# Editing a minibinder against a Plesiomonas cystatin domain protein

The target is the cystatin domain-containing protein from Plesiomonas shigelloides.

Target sequence: MKKMLMVAALCAGLSGVSLSSYAAPAQKPLMGGWSAAEVTPQAKQAAEFAFKASNVSSKLDKVIAVQQQVVSGMNYKVIYQLADGSRWQAQVYRALDGHEELHALNRIPANQ

Starting binder sequence: SMSIGERAAKEIIKQIKKLEKKGKKDDKKMKKVNKLYVEFWENGLDNDEIAAEILEKVLDVLS

Predicted structure:
């Protein structure tokens, strides 16, 4: 059974979403670590961006959890669910000018 | 010609960076500024009056 290795290798190698670095260039934390946040309109927008950037054939169902980190802009870490029942975690940067960057994207393994 | 919101954001970030360089001895001030930045991010980016009000509060905390 080789379940544990496939997800990590796939997420690390996806060129279509540009997941080449975990140290986000230029976006240094200003306030320390990540903190839990509510599902605000801004957090929903980050989840929508990650879903669209993923090119997964489904629909965004809901945002399950949000963390945020103050930078020059805002970093979001969102867990969202698609209509097919899959769950994903994404890290999205939103700059002061409104542009967004996908900094990480991982499918969360099914609970089995 | 930056908006008041964009200018406020840059000034708040400048003040946060100054506190970071001084270390963590201003933990109480950093918590207050963190809350004000989040409020600015959620409500002030597209509202010049709110942005100006929040910037004044940040400067007052740091005075």
């Amino acid at each position: 059974m080789k379940k544990m290795l496939m997800v990590a290798a796939l997420c690390a190698g996806l060129s279509g979403v540009s997941l080449s670095s975990y140290a986000a260039p230029a976006q240094k934390p200003l306030m320390g670590g990540w903190s839990a946040a509510e599902v605000t309109p801004q957090a929903k927008q980050a989840a929508e961006f990650a879903f669209k950037a993923s090119n997964v054939s489904s629909k965004l169902d809901k945002v399950i959890a949000v963390q945020q980190q103050v930078v020059s802009g805002m970093n979001y870490k969102v867990i969202y669910q698609l209509a097919d029942g899959s769950r994903w975690q994404a890290q999205v940067y939103r700059a002061l000018d409104g542009h967004e960057e996908l900094h990480a994207l991982n499918r969360i393994p099914a609970n089995q | 010609s930056m908006s008041i919101g964009e200018r406020a954001a840059k000034e708040i970030i400048k003040q946060i960076k100054k506190l970071e360089k001084k270390g963590k001895k201003d933990d109480k001030k950093m918590k207050k500024v963190n809350k004000l930045y989040v409020e600015f991010w959620e409500n002030g980016l597209d509202n010049d009056e709110i942005a100006a009000e929040i910037l004044e509060k940040v400067l007052d905390v740091l005075s």

All structures and binding outcomes here are computational predictions, and none has been measured.

## Trial 1

Q: If I introduce Ile13Phe, Met30Tyr and Lys31Tyr into the binder, does predicted binding go down? Ile13, in helix 1, rests against target Leu30, Ser72 and Leu96. In helix 2, Met30 meets target Met31, while Lys31 has no steady partner.

A: Yes, it is predicted to drop sharply, so the starting design stays. The variant cannot be placed reliably on the target, leaving its contacts unknown. Three new rings add bulk together, and none can be blamed individually.

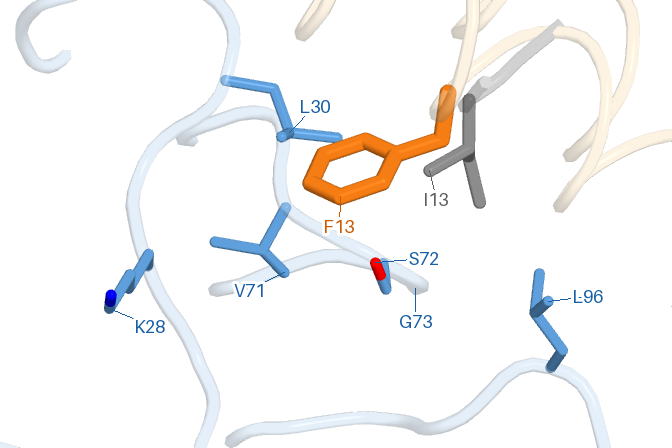
Ile13Phe overlaid on the earlier pose near target Leu30, Ser72 and Leu96, with the old side chain gray, the new one orange and target residues blue. Throughout, dashed lines are the polar contacts of just the one model drawn; the text goes by what most predictions agree on, which may be fewer bonds.

## Trial 2

Q: Any binding penalty from Ile13Phe with Lys24Pro and Asp27Ala? This again replaces the isoleucine beside target Leu30, Ser72 and Leu96, while the two helix 2 residues make no lasting target contact.

A: Yes, a large predicted penalty, with no dependable bound structure. Proline lacks a backbone amide hydrogen and may disturb helix 2. Although both trials so far include Phe13, neither tests it alone.

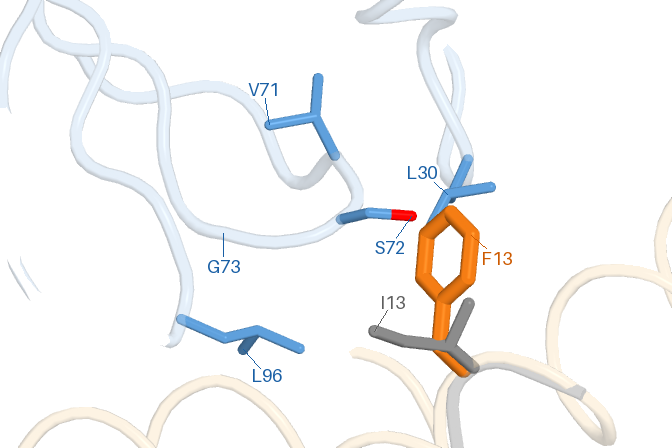
Ile13Phe overlaid on the earlier pose, beside target Leu30, Val71, Ser72 and Leu96.

## Trial 3

Q: Could you say whether Ile16Phe, Asn34Leu and Glu42Gln are favourable for binding? Ile16 in helix 1 touches target Leu30 and Met31. In helix 2, Asn34 meets target Met31, and the Glu42 backbone hydrogen-bonds to target Gln42.

A: No, they are predicted to be strongly unfavourable. Phenylalanine might crowd the target's Leu30 and Met31 loop, but there are no trustworthy new contacts to confirm this.

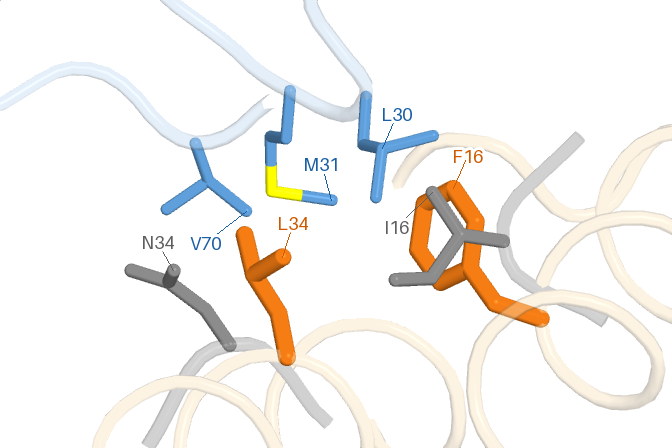
Asn34Leu and Ile16Phe with target Leu30, Met31 and Val70.

## Trial 4

Q: Do Ala9Met, Tyr37Ser and Trp41Val improve, impair or maintain binding? Ala9 in helix 1 touches target Leu96. In helix 2, Tyr37 lies against target Val70 and Met74 and hydrogen-bonds to the target backbone at Val71 and Gly73. Trp41 covers target Gly73, Met74, Arg94 and Leu96 and hydrogen-bonds to target Tyr76.

A: They are expected to impair it greatly, and no clear binding arrangement emerges. Serine and valine are probably too short to replace the packing and hydrogen bonds of the two aromatic residues.

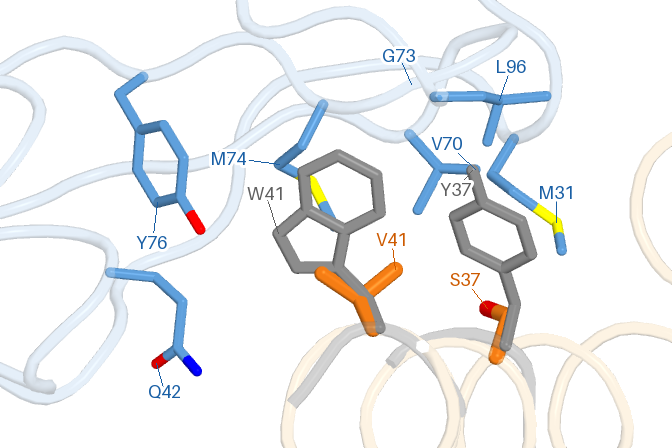
Trp41Val and Tyr37Ser overlaid on the earlier pose, with target Val70, Met74, Tyr76 and Leu96.

## Trial 5

Q: Is it true that Ile16Met, Tyr37Ile and Glu42Lys would leave binding unaffected? Ile16 contacts target Leu30 and Met31, Tyr37 bonds to the target's Val71 and Gly73 backbone, and Glu42 bonds through its own backbone to target Gln42.

A: No, predicted binding falls steeply, and the binder's position becomes uncertain. Isoleucine keeps position 37 hydrophobic but has neither ring nor hydroxyl, a plausible cost. The charge reversal at position 42 may add to it.

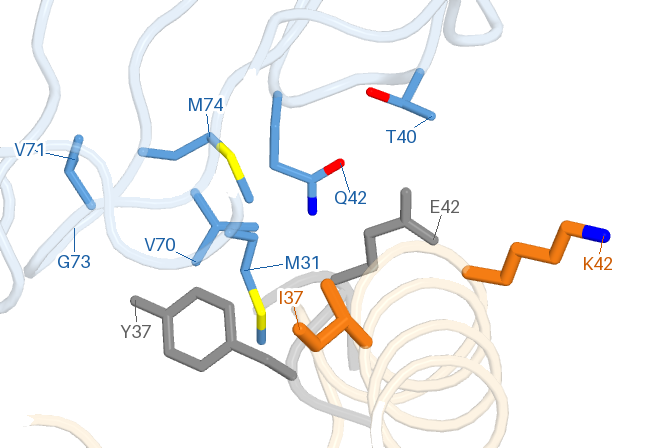
Tyr37Ile and Glu42Lys overlaid on the earlier pose, with target Gln42, Val70, Val71 and Gly73.

## Trial 6

Q: Do Met30Phe, Tyr37Met and Glu42Gln compromise binding relative to the best design so far? All sit in helix 2, where their target partners include Met31, Val70 and Gln42, respectively.

A: Yes, modelled binding is badly compromised, with no reliable fit to inspect. Methionine offers flexible hydrophobic packing but is unlikely to replace tyrosine's hydrogen bonds to the target backbone.

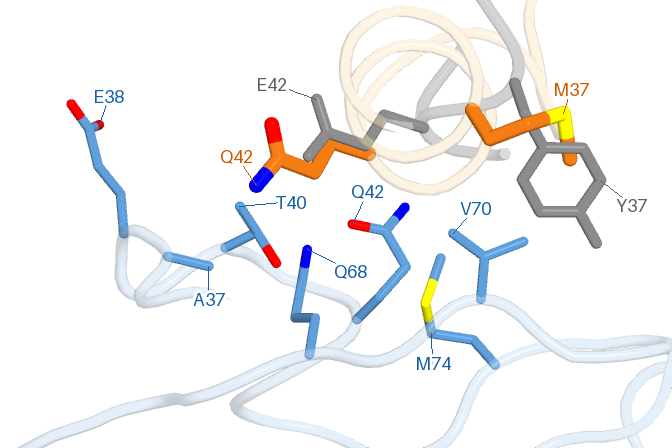
Tyr37Met and Glu42Gln with target Gln42, Gln68, Val70 and Met74.

## Trial 7

Q: So if I introduce Ile13Met, Trp41Glu and Glu42Gln, does binding go down? Ile13 and Trp41 both touch target Leu96, Trp41 also reaches target Met74 and Arg94, and the Glu42 backbone bonds to target Gln42.

A: Yes, it drops a long way in the prediction, and the new contacts are unresolved. Glutamate could in principle pair with target Arg94, but a charge probably suits the neighbouring hydrophobic side chains poorly.

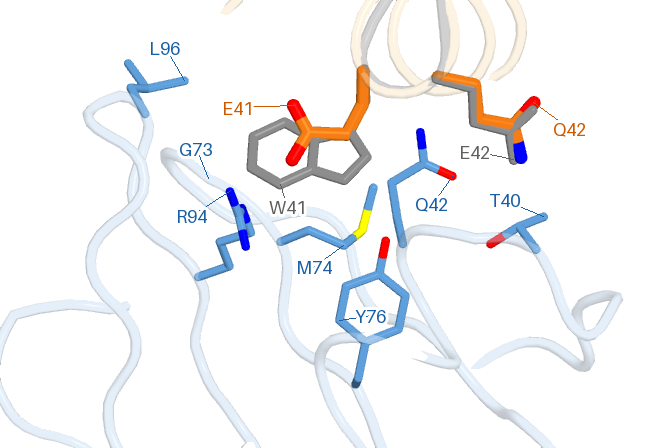
Trp41Glu and Glu42Gln overlaid on the earlier pose, with target Gln42, Met74, Arg94 and Leu96.

## Trial 8

Q: Any binding penalty from Asp26Asn, Val38Phe and Trp41Leu, all in helix 2? Asp26 has no regular target partner, Val38 grazes target Gln68 and Val70, and Trp41 spans the target patch around Met74, Tyr76 and Leu96.

A: Yes, a heavy computed penalty, so the starting design remains the best design so far. No convincing complex forms in the model. Leucine lacks tryptophan's flat face and hydrogen-bond donor, and Phe38 may be too bulky.

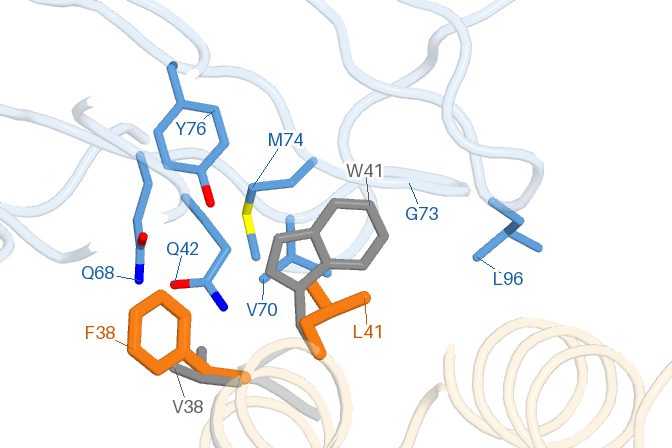
Trp41Leu and Val38Phe overlaid on the earlier pose, with target Gln68, Val70, Met74 and Tyr76.

## Trial 9

Q: Could you say whether Glu6Gln, Ile13Phe and Trp41Tyr are favourable? Glu6 in helix 1 has no steady target contact, and Ile13 meets target Leu30, Ser72 and Leu96. Trp41 covers target Gly73, Met74, Arg94 and Leu96 and bonds to target Tyr76.

A: Yes, they are predicted to be strongly favourable, and all three are carried forward. The binder shifts on the target. Gln6 now contacts target Leu96 and Asp97, while Phe13 lies against target Leu30, Val70, Val71 and Ser72. Tyr41 nestles among target Gln42, Gly73, Met74, Tyr76 and Leu96 and hydrogen-bonds to both the backbone and side chain of target Arg94.

Elsewhere, binder Ile4 gains contact with target Val7 and Ala8, and binder Ala8 with target Cys11, while binder Ile16 loses its packing against target Leu30.

Removing a negative charge near target Asp97 may ease repulsion, and tyrosine keeps an aromatic face while offering a differently placed polar group. Phe13 also appears in two losing variants, so its value may depend on the accompanying edits. No single edit can take the credit.

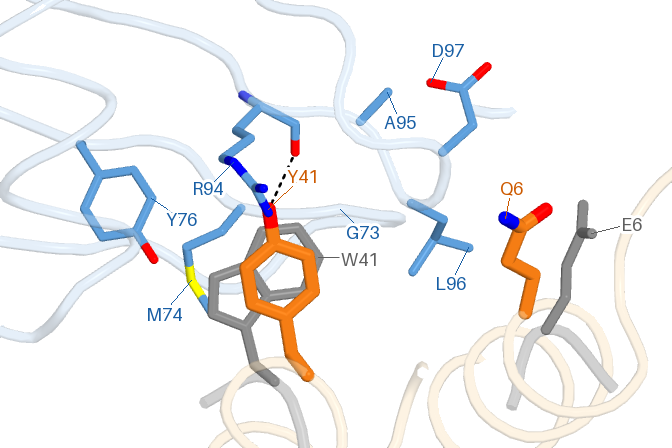
Trp41Tyr and Glu6Gln, with the old binder overlaid on the new pose, near target Tyr76, Arg94, Leu96 and Asp97.

## Trial 10

Q: Would you expect Arg7Gly, Glu20Arg and Tyr41Arg to improve, impair or maintain binding? In helix 1, Arg7 brushes target Cys11, and Glu20 brushes target Leu30 and Met31. Tyr41 hydrogen-bonds to target Arg94.

A: They are predicted to impair it severely, leaving no credible placement. Arginine at position 41 may repel target Arg94, and glycine may loosen helix 1.

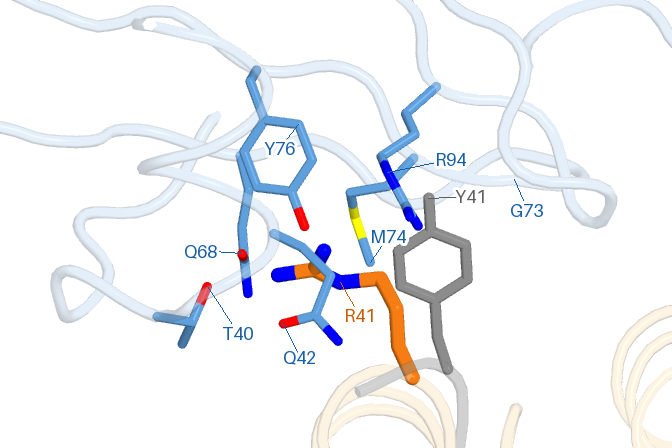
Tyr41Arg overlaid on the earlier pose, with target Gln42, Met74, Tyr76 and Arg94.

## Trial 11

Q: Would Gln6Glu, Phe13Asp and Leu55Phe leave binding unaffected? Gln6 touches target Leu96 and Asp97, Phe13 meets target Leu30 and Val70 through Ser72, and Leu55 in helix 3 rests on target Val7 and Leu10.

A: No, computed binding drops greatly, and the interface is undefined. Aspartate would put a charge against a largely hydrophobic patch, while Glu6 would restore one near target Asp97. Either could be costly.

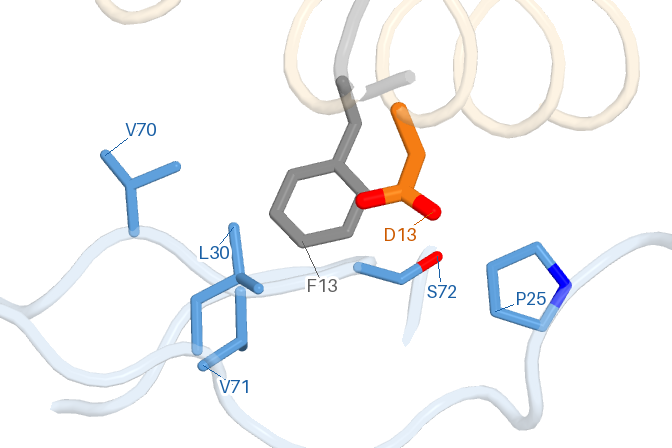
Phe13Asp overlaid on the earlier pose, with target Leu30, Val70, Val71 and Ser72.

## Trial 12

Q: Do Asn34Gln, Tyr41Leu and Leu55Lys compromise binding relative to the best design so far? Asn34 now only skims target Val70, Tyr41 bonds to target Arg94, and Leu55 contacts target Val7 and Leu10.

A: Yes, by a wide predicted margin, with no settled bound structure. Leucine cannot supply tyrosine's side-chain hydrogen bonds, and charged lysine probably suits the target's hydrophobic helix poorly.

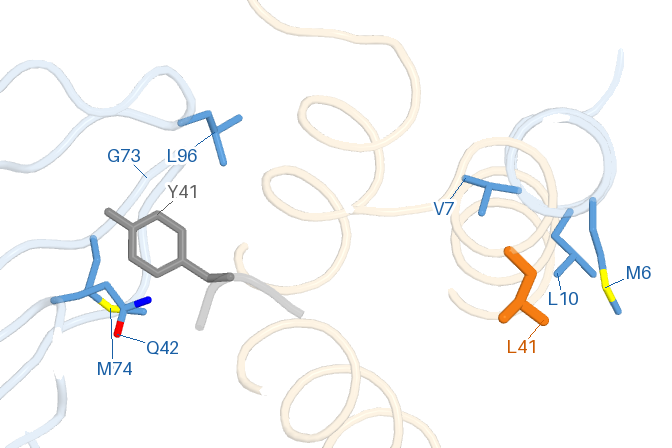
Tyr41Leu overlaid on the earlier pose, with target Gln42, Gly73, Met74 and Leu96.

## Trial 13

Q: If I introduce Ile16Arg, Tyr41His and Leu45Ile, does binding go down? Ile16 lightly touches target Val70, Tyr41 sits among target Met74, Tyr76 and Arg94, and Leu45, in a binder loop, grazes target Leu96.

A: Yes, predicted binding plunges, and no new contacts can be trusted. Histidine is aromatic but may be too short to reach tyrosine's partners. Arg16 also brings a charge near target Val70, so the cause is unclear.

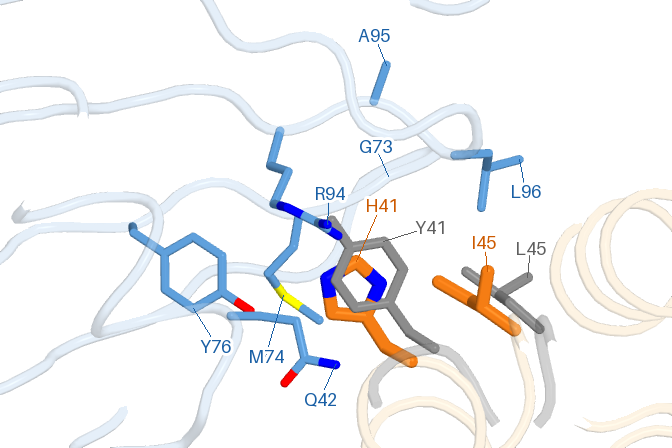
Tyr41His and Leu45Ile overlaid on the earlier pose, with target Met74, Tyr76, Arg94 and Leu96.

## Trial 14

Q: Any binding penalty from Glu11Gln, Tyr41Leu and Glu49Met? Glu11 in helix 1 lies against target Cys11, Leu14 and Ser15. Tyr41 bonds to target Arg94, and Glu49 in helix 3 just reaches target Lys3.

A: Yes, a large one is predicted, and the binding geometry is uncertain. Losing the tyrosine is a likely cause, though removing a negative charge near target Lys3 could also matter.

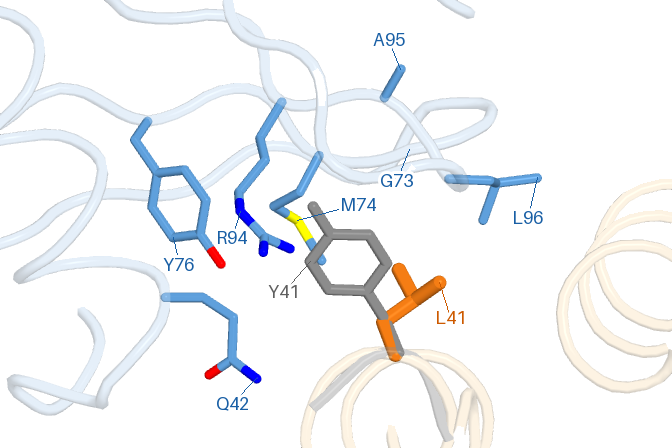
Tyr41Leu overlaid on the earlier pose, beside target Met74, Tyr76 and Arg94.

## Trial 15

Q: Could you tell me whether Phe13Lys, Tyr41Leu and Glu49Pro are favourable? Phe13 covers target Val70 and Val71, Tyr41 engages target Met74 and Arg94, and Glu49 makes glancing contact with target Lys3.

A: No, they are highly unfavourable in the model, which finds no reliable fit. Two aromatic contact residues disappear together, and proline may disturb helix 3.

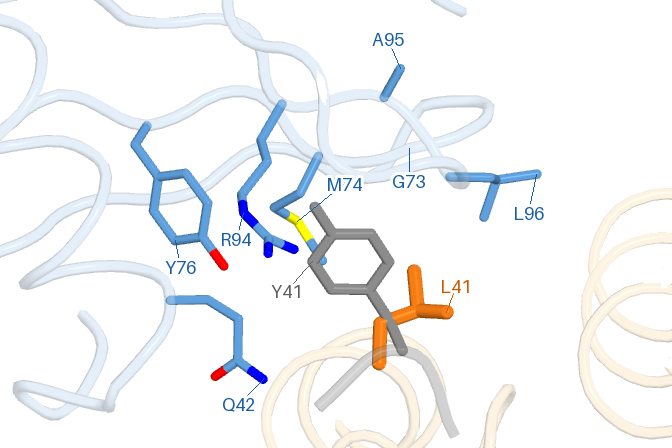
Tyr41Leu overlaid on the earlier pose, near target Gly73, Arg94 and Leu96.

## Trial 16

Q: Are Glu11Ala, Glu20Leu and Glu49Gln likely to improve, impair or maintain binding? Glu11 contacts target Cys11, Leu14 and Ser15. Glu20 skims target Leu30 and Met31, and Glu49 skims target Lys3.

A: They are expected to impair it greatly, so the design from trial 9 stays. No dependable contacts are available to explain this. Alanine may give up packing against the target helix, and removing three negative charges could upset the lysine-rich binder.

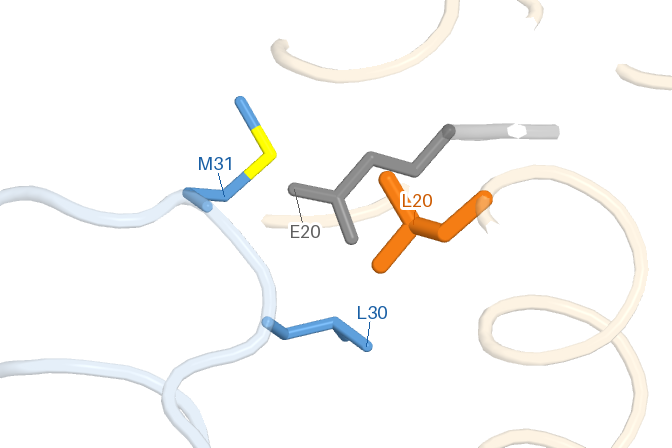
Glu20Leu with target Leu30 and Met31.

## Trial 17

Q: Is it true that Met30Tyr, Lys31Tyr and Asn34Gln would leave binding unaffected? In the best design so far, Met30 and Lys31 have no steady target partners, and Asn34 only grazes target Val70.

A: No, predicted binding rises, and all three helix 2 edits are kept. Tyr30 rests on target Met31 and hydrogen-bonds to the backbone of target Gly32. Tyr31 brushes target Leu30 and Met31, and Gln34 sits against target Val70. Binder Glu20 and Glu49 also settle against target Met31 and Lys3, respectively.

Aromatic rings pack well with methionine, and glutamine's extra length may help it reach the valine, though the contributions are not isolated. The same tyrosines appear in losing trial 1, and Gln34 in losing trial 12, suggesting that the surrounding sequence matters.

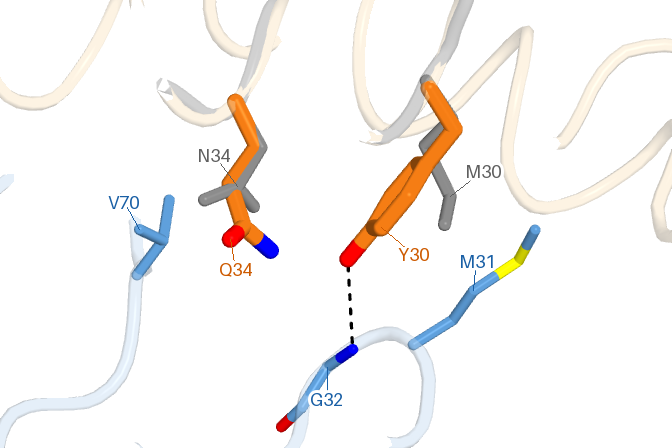
Met30Tyr and Asn34Gln, with the old binder overlaid on the new pose, near target Met31, Gly32 and Val70.

## What this target wants from a binder

The overall best design comes from trial 17 and is predicted to bind far better than the start, with a confidently modelled interface. It carries Glu6Gln, Ile13Phe, Met30Tyr, Lys31Tyr, Asn34Gln and Trp41Tyr.

Final binder sequence: SMSIGQRAAKEIFKQIKKLEKKGKKDDKKYYKVQKLYVEFYENGLDNDEIAAEILEKVLDVLS

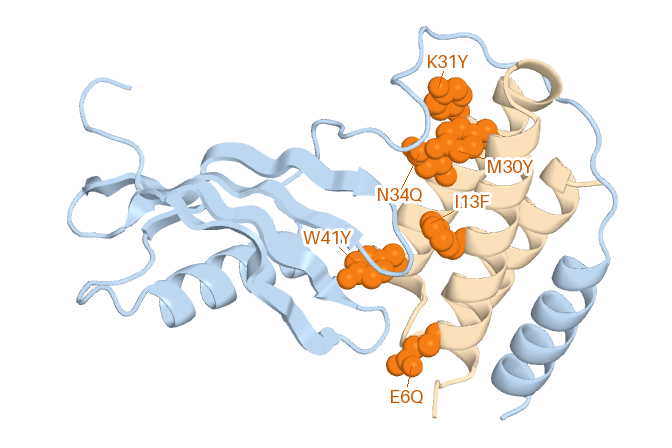
The final complex, with the target pale blue, the binder pale orange and side chains that differ from the start as orange spheres.

The predictions favour tyrosines that both pack and hydrogen-bond to the target backbone: binder Tyr37 at target Val70, Val71 and Gly73, binder Tyr41 at target Met74, Arg94 and Leu96, and binder Tyr30 at target Met31 and Gly32. Around these, they favour a hydrophobic ring at binder position 13 and neutral glutamines at 6 and 34.

The target's N-terminal helix appears to suit hydrophobic partners. Binder Ile4, Ala8, Leu55, Val58 and Leu59 together cover target Val7, Leu10, Cys11 and Leu14. Acidic residues flank them, with binder Glu11 bonding to target Ser15, and binder Asp48 and Glu49 meeting target Lys3.

The predictions disfavour variants that replace Tyr37, put valine, leucine, histidine, glutamate or arginine at position 41, or place a charge at 13 or 55. Because every trial combines edits, these preferences are inferences about combinations.